Nanobody variants against a putative bacterial DNA methylase

Our target is a putative DNA methylase from bacteria: MYFLPYNRSLKEFSRELRNHSTLSEILLWNKLKAKNFRGYSFNRQKPLGNYIVDFYCKKLGLVIEVDGDSHVHPEAVLKDNVRQKVLEDLGLEFFRIPDAEIKRQMLEVLDSLNRLIDKLEEEKGLDKTNFV

Our starting nanobody, numbered sequentially along its chain, is: EVQLVESGGGVVQPGRSLRLSCAASGFDISFYYMHWVRQAPGKGLEWIGNIIYFGFTYYNPSLKSLVTISRDDSTNTLYLQMNSLRAEDTAIYYCARSNGGLSSGSKVYWGKGTLVTVSS

The two are predicted to dock like this:
């Protein structure tokens, strides 16, 4: 319950926080767009049922989400979020990445995504898409 | 079938160290968030920390100086190293698998728990 917008410094700080979050999504999108990642088509800000997801690949059944912090408050440990559970029950696989790791560890993020795609290709009987 | 089996609990004296293990089967732990959570007698669940896909760890700030989480992908085993144990560390310790933080709404698979008792 804070009054933030009356100070130019706080306004600039708020803008930087929003831009920071947007930057991580832009950076990851630049790797995924136009079939650049192993030839798969990703959509961003994709409606799936009653929900919107950050990135989605239909062929893989894969949702990619950029998250704030991955830590958990005690209250949150006892709560289930319905959204991801609903989508997982429909057979969607989730790959959730902390925002900071996209900016600082993009190579590791992409390596993990490569390993996940290899796994999904095997599980779903898809042709291998190795572009090495 | 996904299974998580914790081990390494028992009675330990204050000031000692203890390493807990969580043997995972039915999945590869490197594709998920793996967590440690504990429950002291008469208390709620307390998140200790996790290790994510590429090996980065995140900790409850109140515990970060006392614990270390690691995993061995070749044996599909998660570890919790606890140092300088105190009576308040007496709890049932659980490992858990999810696709994101525990508040993300991901389905959480829980182990059976292992009891750690810190007493003289």
């Amino acid at each position: 319950m804070y009054f933030l917008p009356y100070n130019r410094s706080l306004k600039e700080f708020s803008r930087e926080l929003r831009n920071h979050s947007t930057l991580s999504e832009i950076l990851l999108w630049n790797k995924l767009k136009a079939k650049n990642f192993r030839g798969y088509s990703f959509n961003r800000q994709k409606p799936l049922g009653n929900y919107i997801v950050d990135f989605y690949c239909k062929k893989l059944g894969l949702v990619i989400e950029v998250d704030g912090d991955s830590h958990v408050h005690p209250e949150a440990v006892l709560k289930d979020n319905v959204r991801q559970k609903v989508l997982e029950d429909l057979g969607l696989e989730f790959f959730r990445i902390p925002d900071a790791e996209i900016k600082r560890q993009m190579l590791e993020v992409l390596d993990s995504l490569n390993r996940l795609i290899d796994k999904l290709e095997e599980e779903k009987g898809l042709d291998k898409t190795n572009f090495v | 079938e996904v299974q998580l089996v914790e081990s390494g609990g028992g009675v330990v004296q204050p000031g000692r160290s203890l390493r807990l293990s969580c043997a995972a089967s039915g999945f590869d732990i490197s594709f998920y968030y793996m967590h440690w959570v504990r429950q002291a007698p008469g208390k709620g669940l307390e998140w200790i920390g996790n290790i994510i896909y590429f090996g980065f760890t995140y900790y409850n700030p109140s515990l970060k100086s006392l614990v270390t989480i690691s995993r061995d992908d070749s044996t599909n085993t998660l570890y919790l190293q606890m140092n300088s144990l105190r009576a308040e560390d007496t709890a049932i310790y659980y490992c858990a698998r999810s696709n994101g933080g525990l508040s993300s709404g991901s389905k959480v698979y829980w182990g059976k728990g292992t009891l750690v008792t810190v007493s003289s």

Every structure here comes from a model, and every effect on binding is predicted from those structures rather than measured.

We begin with three edits to the binder: tyrosine in place of Phe56, tyrosine in place of Leu102 and histidine in place of Ser104. The computed result is far weaker binding than for the starting design, which is our reference, meaning the best design so far. In the reference, Phe56 lies against the target's Glu101 and Gln105, Leu102 against its Val72 and Val77, and Ser104 against its Arg96. The variant cannot be placed reliably on the target, so we have no new contacts to compare and no single edit to blame.

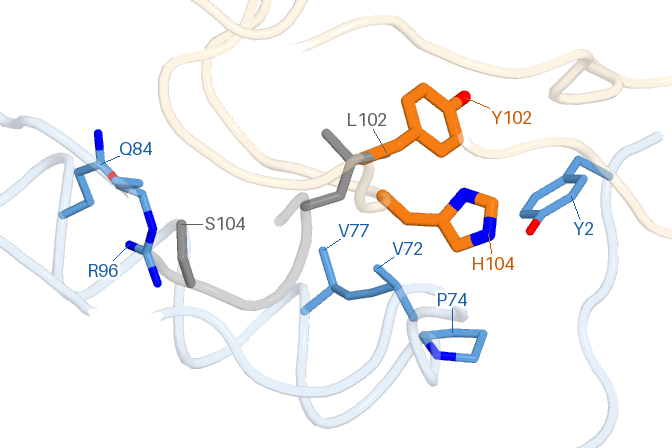
Tyrosine in place of Leu102 and histidine in place of Ser104, with old side chains gray, new ones orange and target residues, including Val72, Val77 and Arg96, blue. Only one of the repeated predictions is pictured each time, with dashes for its possible hydrogen bonds; the text follows the consensus of the predictions, so the two can differ.

Now take histidine in place of Phe54, in the binder's CDR2 loop. In this variant, the predicted hold on the target is weaker. The phenylalanine rests among the target's Glu101, Glu108 and Val109, while the histidine's position is uncertain. Glutamates have nonpolar stems beneath their charged tips, so this patch may suit a hydrophobic ring better than a smaller, polar one.

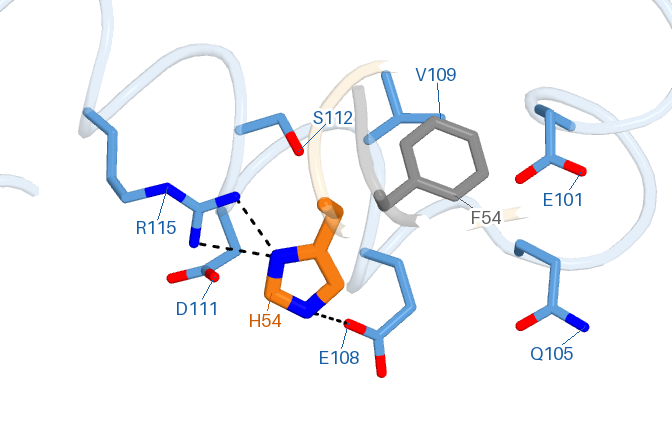
Histidine in place of Phe54, with the target's Glu101, Glu108 and Val109.

For the variant with glutamate in place of Phe54 and glutamine in place of Ser106, predicted affinity falls far below the reference. No dependable structure emerges. A negative charge beside the target's Glu101 and Glu108 would plausibly be repelled, but the binder's Ser106 has its own contact, with the target's Gln84, and we cannot separate the two effects.

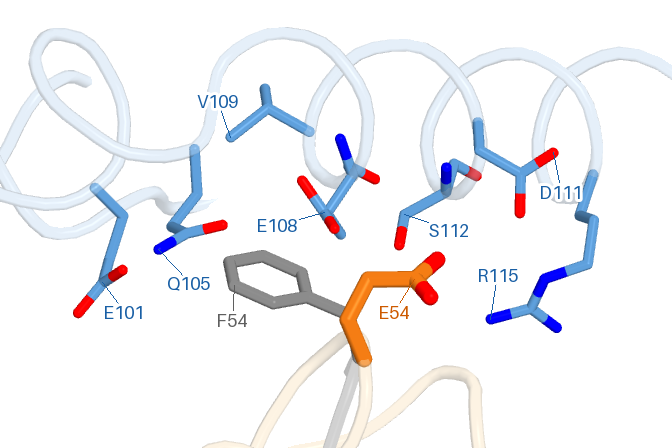
Glutamate in place of Phe54, laid onto the reference pose beside the target's Glu101, Glu108 and Val109.

With threonine in place of Ser30, in CDR1, the interface is expected to become neither stronger nor weaker. The serine hydrogen-bonds to the target's Arg115 through both backbone and side chain. Threonine loses the backbone bond but keeps the other, and perhaps a hydroxyl is enough here. The reference stays as it is.

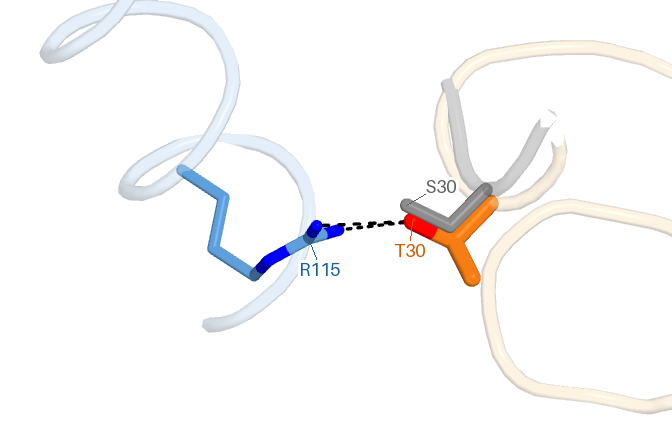
Threonine in place of Ser30, with the target's Arg115.

Introducing aspartate in place of Leu102, in CDR3, sharply lowers the binder's predicted affinity. Recall that this leucine lies against the target's Val72 and Val77. We cannot say where the aspartate settles, but valines offer nothing to repay a charged group for giving up its water, which is a likely reason for the loss.

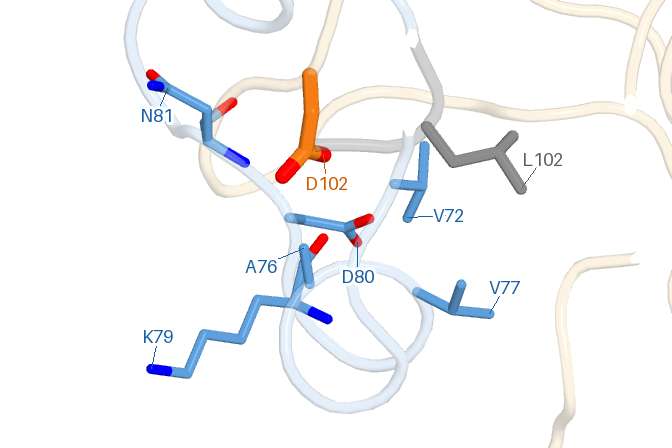
Aspartate in place of Leu102, overlaid on the reference pose with the target's Val72, Val77 and Asp80.

What about tyrosine in place of Phe54? For binding, this edit is predicted to be harmful. It adds only a hydroxyl to the ring that meets the target's Glu101, Glu108 and Val109, yet the binder's placement becomes uncertain. Every replacement we have seen here is more polar than phenylalanine, which suggests that this patch prefers a wholly nonpolar side chain.

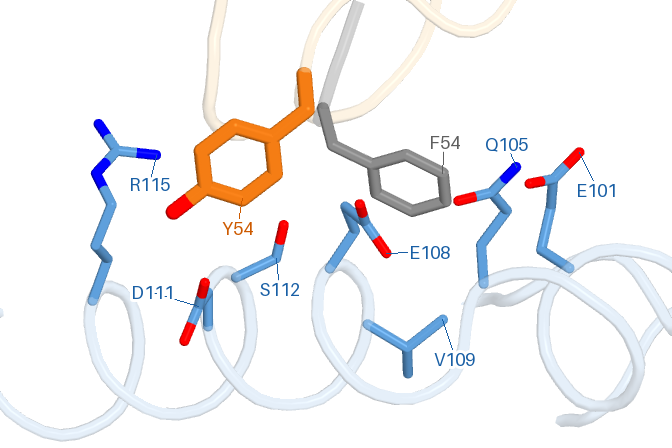
Tyrosine in place of Phe54, with the target's Glu101, Gln105, Glu108 and Val109.

Next door, we have arginine in place of Tyr53, and the computation gives much weaker binding. The tyrosine leans on Phe95 and Arg96 in a strand of the target, and hydrogen-bonds to the backbone of that Arg96. The variant offers no trustworthy contacts, but we can infer two costs: the aromatic ring is gone, and a positive charge would sit near another.

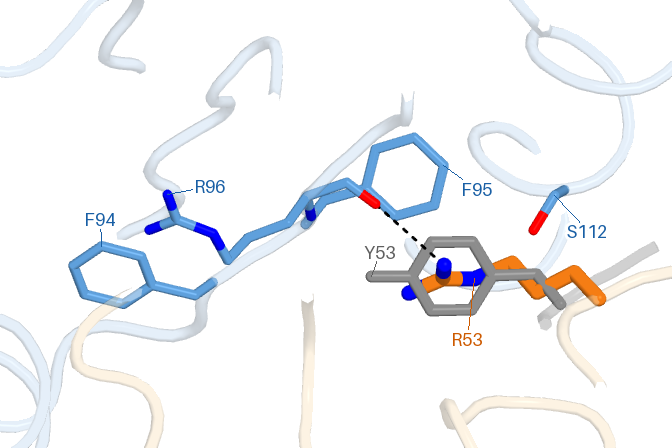
Arginine in place of Tyr53, with the target's Phe94, Phe95, Arg96 and Ser112.

In the variant with leucine in place of Phe31 and glycine in place of Ser106, the modelled hold on the target is stronger. Phe31 reaches Arg115, Leu116 and Lys119 on a target helix, whereas leucine keeps only Arg115. Ser106 rests on the target's Gln84, whereas glycine merely grazes that residue, Lys85 and Glu88. So both edited positions make less close contact. The gains come elsewhere, as the binder's Tyr53 reaches the target's Ser112 and the binder's Asn99 hydrogen-bonds to the target's Glu93. Smaller residues may let the loops settle better, though neither edit can take the credit alone. Both carry forward into the new reference.

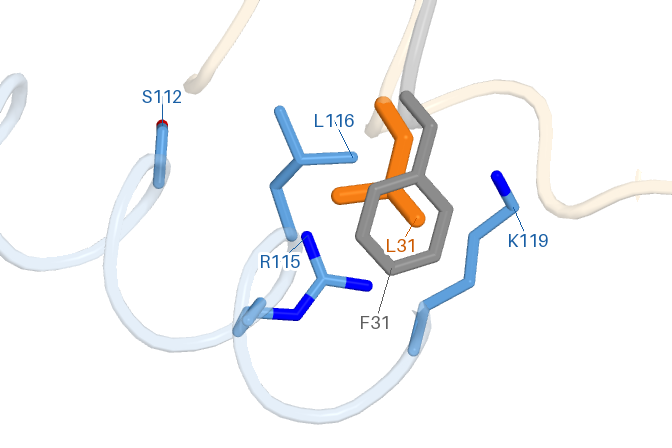
Leucine in place of Phe31, with the target's Ser112, Arg115, Leu116 and Lys119.

Next come glutamine in place of Asp28, glutamate in place of Tyr33 and isoleucine in place of Tyr59. Relative to our new reference, predicted affinity falls steeply. Asp28 and Tyr59 only brush the target, at Arg115 and Val72 respectively, while Tyr33 lies along the target's Arg96 and hydrogen-bonds to its backbone. That makes the loss of Tyr33 the natural suspect, but with three edits and no reliable structure it remains a suspicion.

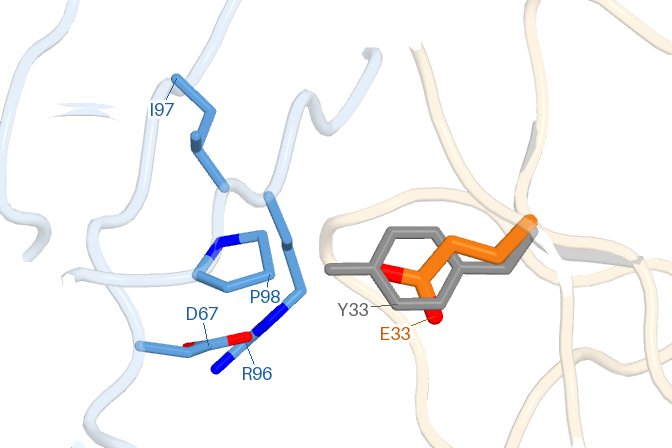
Glutamate in place of Tyr33, laid onto the reference pose with the target's Asp67, Arg96 and Pro98.

With phenylalanine in place of Asn99, the interface is expected to become far weaker. This asparagine is busy. Its backbone hydrogen-bonds to the target's Gln84, and its side chain bonds to the target's Glu93 and to the backbone of Phe94, a residue it also rests against. The variant's fit is unresolved, but a phenyl ring cannot make those side-chain bonds and may be too bulky as well.

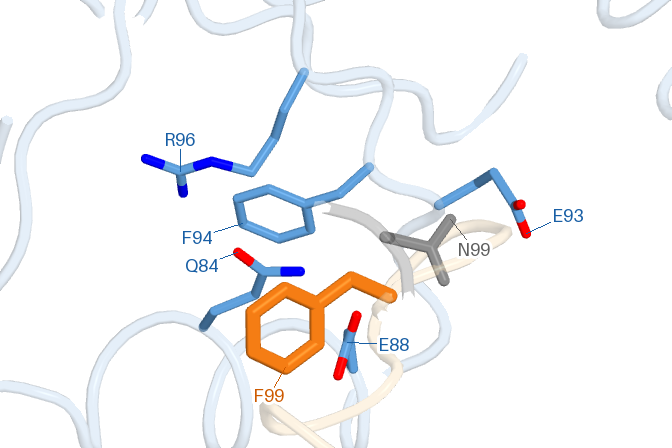
Phenylalanine in place of Asn99, overlaid on the reference pose with the target's Gln84, Glu93 and Phe94.

Introducing arginine in place of Phe56, leucine in place of Tyr58 and asparagine in place of Gly106 greatly lowers predicted affinity. In the reference, Phe56 meets the target's Glu101 and Gln105, and Gly106 makes only glancing contact. Tyr58 touches the target's His71 and Pro98 and hydrogen-bonds to its Glu101. Leucine cannot supply that bond, which may matter, but the new contacts are unknown and the edits are entangled.

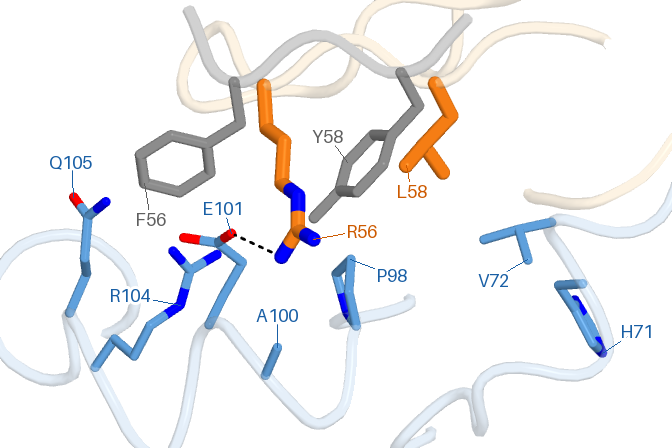
Arginine in place of Phe56 and leucine in place of Tyr58, with the target's His71, Pro98, Glu101 and Gln105.

Now consider tyrosine in place of Gly105 together with leucine in place of Gly106. For binding, the pair is predicted to be very harmful. The two glycines skim a stretch of the target that includes Asn81, Gln84, Lys85 and Glu88. The variant finds no convincing placement. Perhaps there is no room for large side chains, or perhaps the loop needs backbone angles that come easily only to glycine.

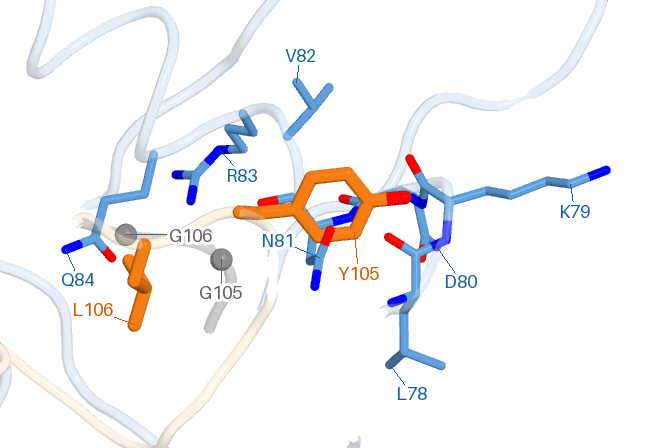
Tyrosine in place of Gly105 and leucine in place of Gly106, laid onto the reference pose with the target's Leu78 through Gln84.

For phenylalanine in place of Tyr33 and alanine in place of Ser104, the computed result is far weaker binding. Each edit simply removes a hydroxyl. In the reference, both residues lie against the target's Arg96, with Tyr33 hydrogen-bonding to its backbone and Ser104 to the target's Gln84. Although the variant's geometry is in doubt, the result suggests that at least one of those hydroxyls matters.

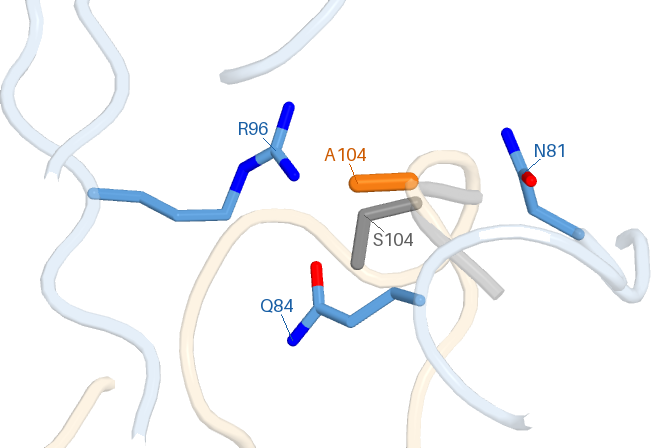
Alanine in place of Ser104, with the target's Asn81, Gln84 and Arg96.

In the variant with phenylalanine in place of Ser103, the predicted hold on the target is weaker. The serine hardly reaches the target's Asn81, and the much larger ring manages only faint contact with that residue and Val77. Meanwhile the binder's Ser104 stops resting against the target's Arg96. The ring seems to disturb its neighbour while earning little itself.

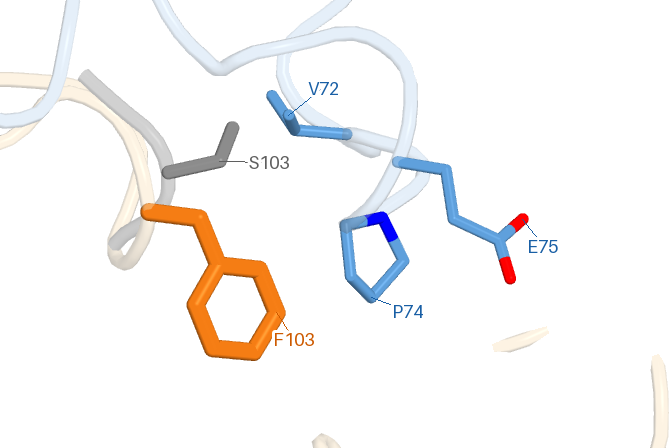
Phenylalanine in place of Ser103, with the target's Val72, Pro74 and Glu75.

For the variant with lysine in place of Phe56, predicted affinity rises far above the reference. The phenylalanine lies against the target's Glu101 and Gln105. Lysine keeps the contact with Glu101, and the binder's Tyr53 picks up the target's Ile97. A flexible, positive side chain plausibly suits this acidic neighbourhood. Arginine here belongs to a variant that fares badly, but that one has two other edits, so it is no clean test of charge. Lys56 joins the reference.

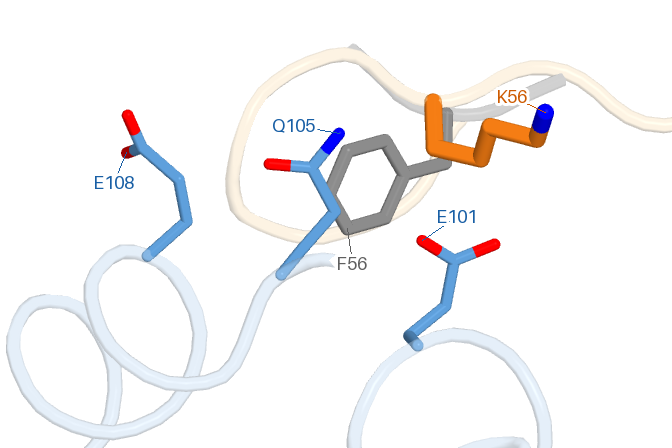
Lysine in place of Phe56, with the target's Glu101, Gln105 and Glu108.

With lysine in place of Tyr32, tryptophan in place of Tyr33 and histidine in place of Asn99, the interface is expected to become weaker. Position 32 trades a hydrogen bond to the target's Lys119 for a salt bridge to its Glu93. Tryptophan keeps the tyrosine's contacts with the target's Arg96 and adds His71 and Pro98. Histidine still meets the target's Glu93 and Phe94 and adds a bond to Glu88, but the bonds to Gln84 and the Phe94 backbone disappear. Elsewhere, the binder's Tyr53 and Ser104 gain backbone hydrogen bonds to the target's Arg115 and Asn81, respectively, while Ser104 no longer lies against its Arg96. With so many gains beside the losses, the contacts do not readily explain the result.

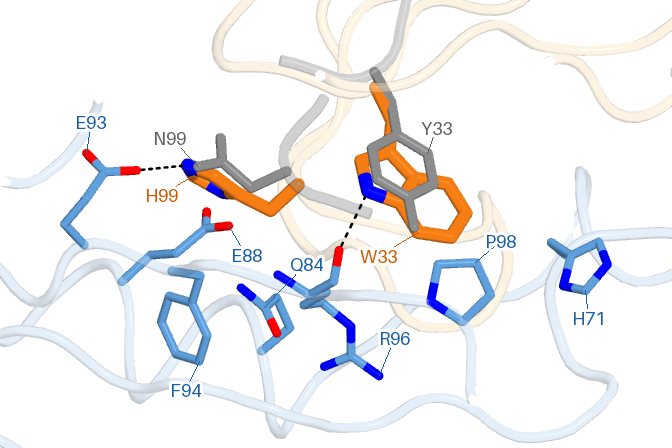
Histidine in place of Asn99 and tryptophan in place of Tyr33, with the target's His71, Glu88, Glu93, Phe94 and Arg96.

Introducing threonine in place of Ser30, phenylalanine in place of Ile52 and threonine in place of Ser104 raises the binder's predicted affinity. Thr30 keeps the hydrogen bond to the target's Arg115, and Phe52 sits on the target's Pro98 as the isoleucine does. Thr104 stays against the target's Arg96, though without the hydrogen bond that serine makes to it in the current reference. The binder's Leu102 also regains contact with the target's Val77. Aromatic rings often pair well with proline, and Thr30 alone makes little difference in the starting design, so positions 52 and 104 are the likelier contributors, but neither is isolated. All three edits carry forward.

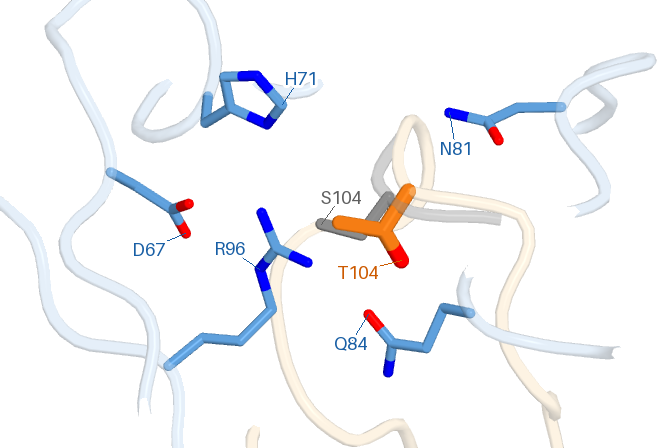
Threonine in place of Ser104, with the target's His71, Asn81, Gln84 and Arg96.

That variant is the best of the series. It carries Thr30, Leu31, Phe52, Lys56, Thr104 and Gly106, its interface is modelled with confidence, and it is predicted to bind far better than the starting design.

Its sequence is: EVQLVESGGGVVQPGRSLRLSCAASGFDITLYYMHWVRQAPGKGLEWIGNIFYFGKTYYNPSLKSLVTISRDDSTNTLYLQMNSLRAEDTAIYYCARSNGGLSTGGKVYWGKGTLVTVSS

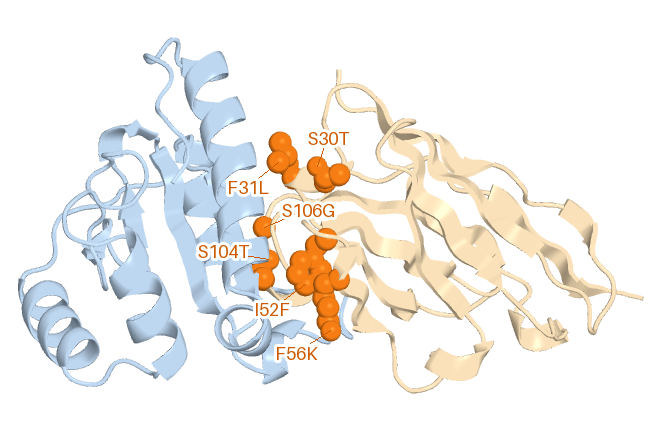
The whole final complex, with the target pale blue, the binder pale orange and the side chains that differ from the start as orange spheres.

So what does this target want from a binder? Along the target's strand from Glu93 to Pro98, the predictions favor side chains that both lie against it and hydrogen-bond to its backbone: the binder's Tyr53 and Asn99 and, on less direct evidence, Tyr33. They favor nonpolar side chains at two other places, Phe54 by the target's Val109 and Leu102 by its Val77. Beside the target's Glu101 they favor Lys56, which forms a salt bridge to it in the final model, while the binder's Tyr58 adds a hydrogen bond. Serine or threonine serves at binder position 30. Leu31, Phe52, Thr104 and Gly106 are favored too, though only as members of their combinations.

The predictions argue against polar replacements at binder position 54, aspartate at 102, arginine at 53, phenylalanine at 99 and bulky side chains from 103 through 106. They favor keeping that stretch of CDR3 small, even where it scarcely touches the target.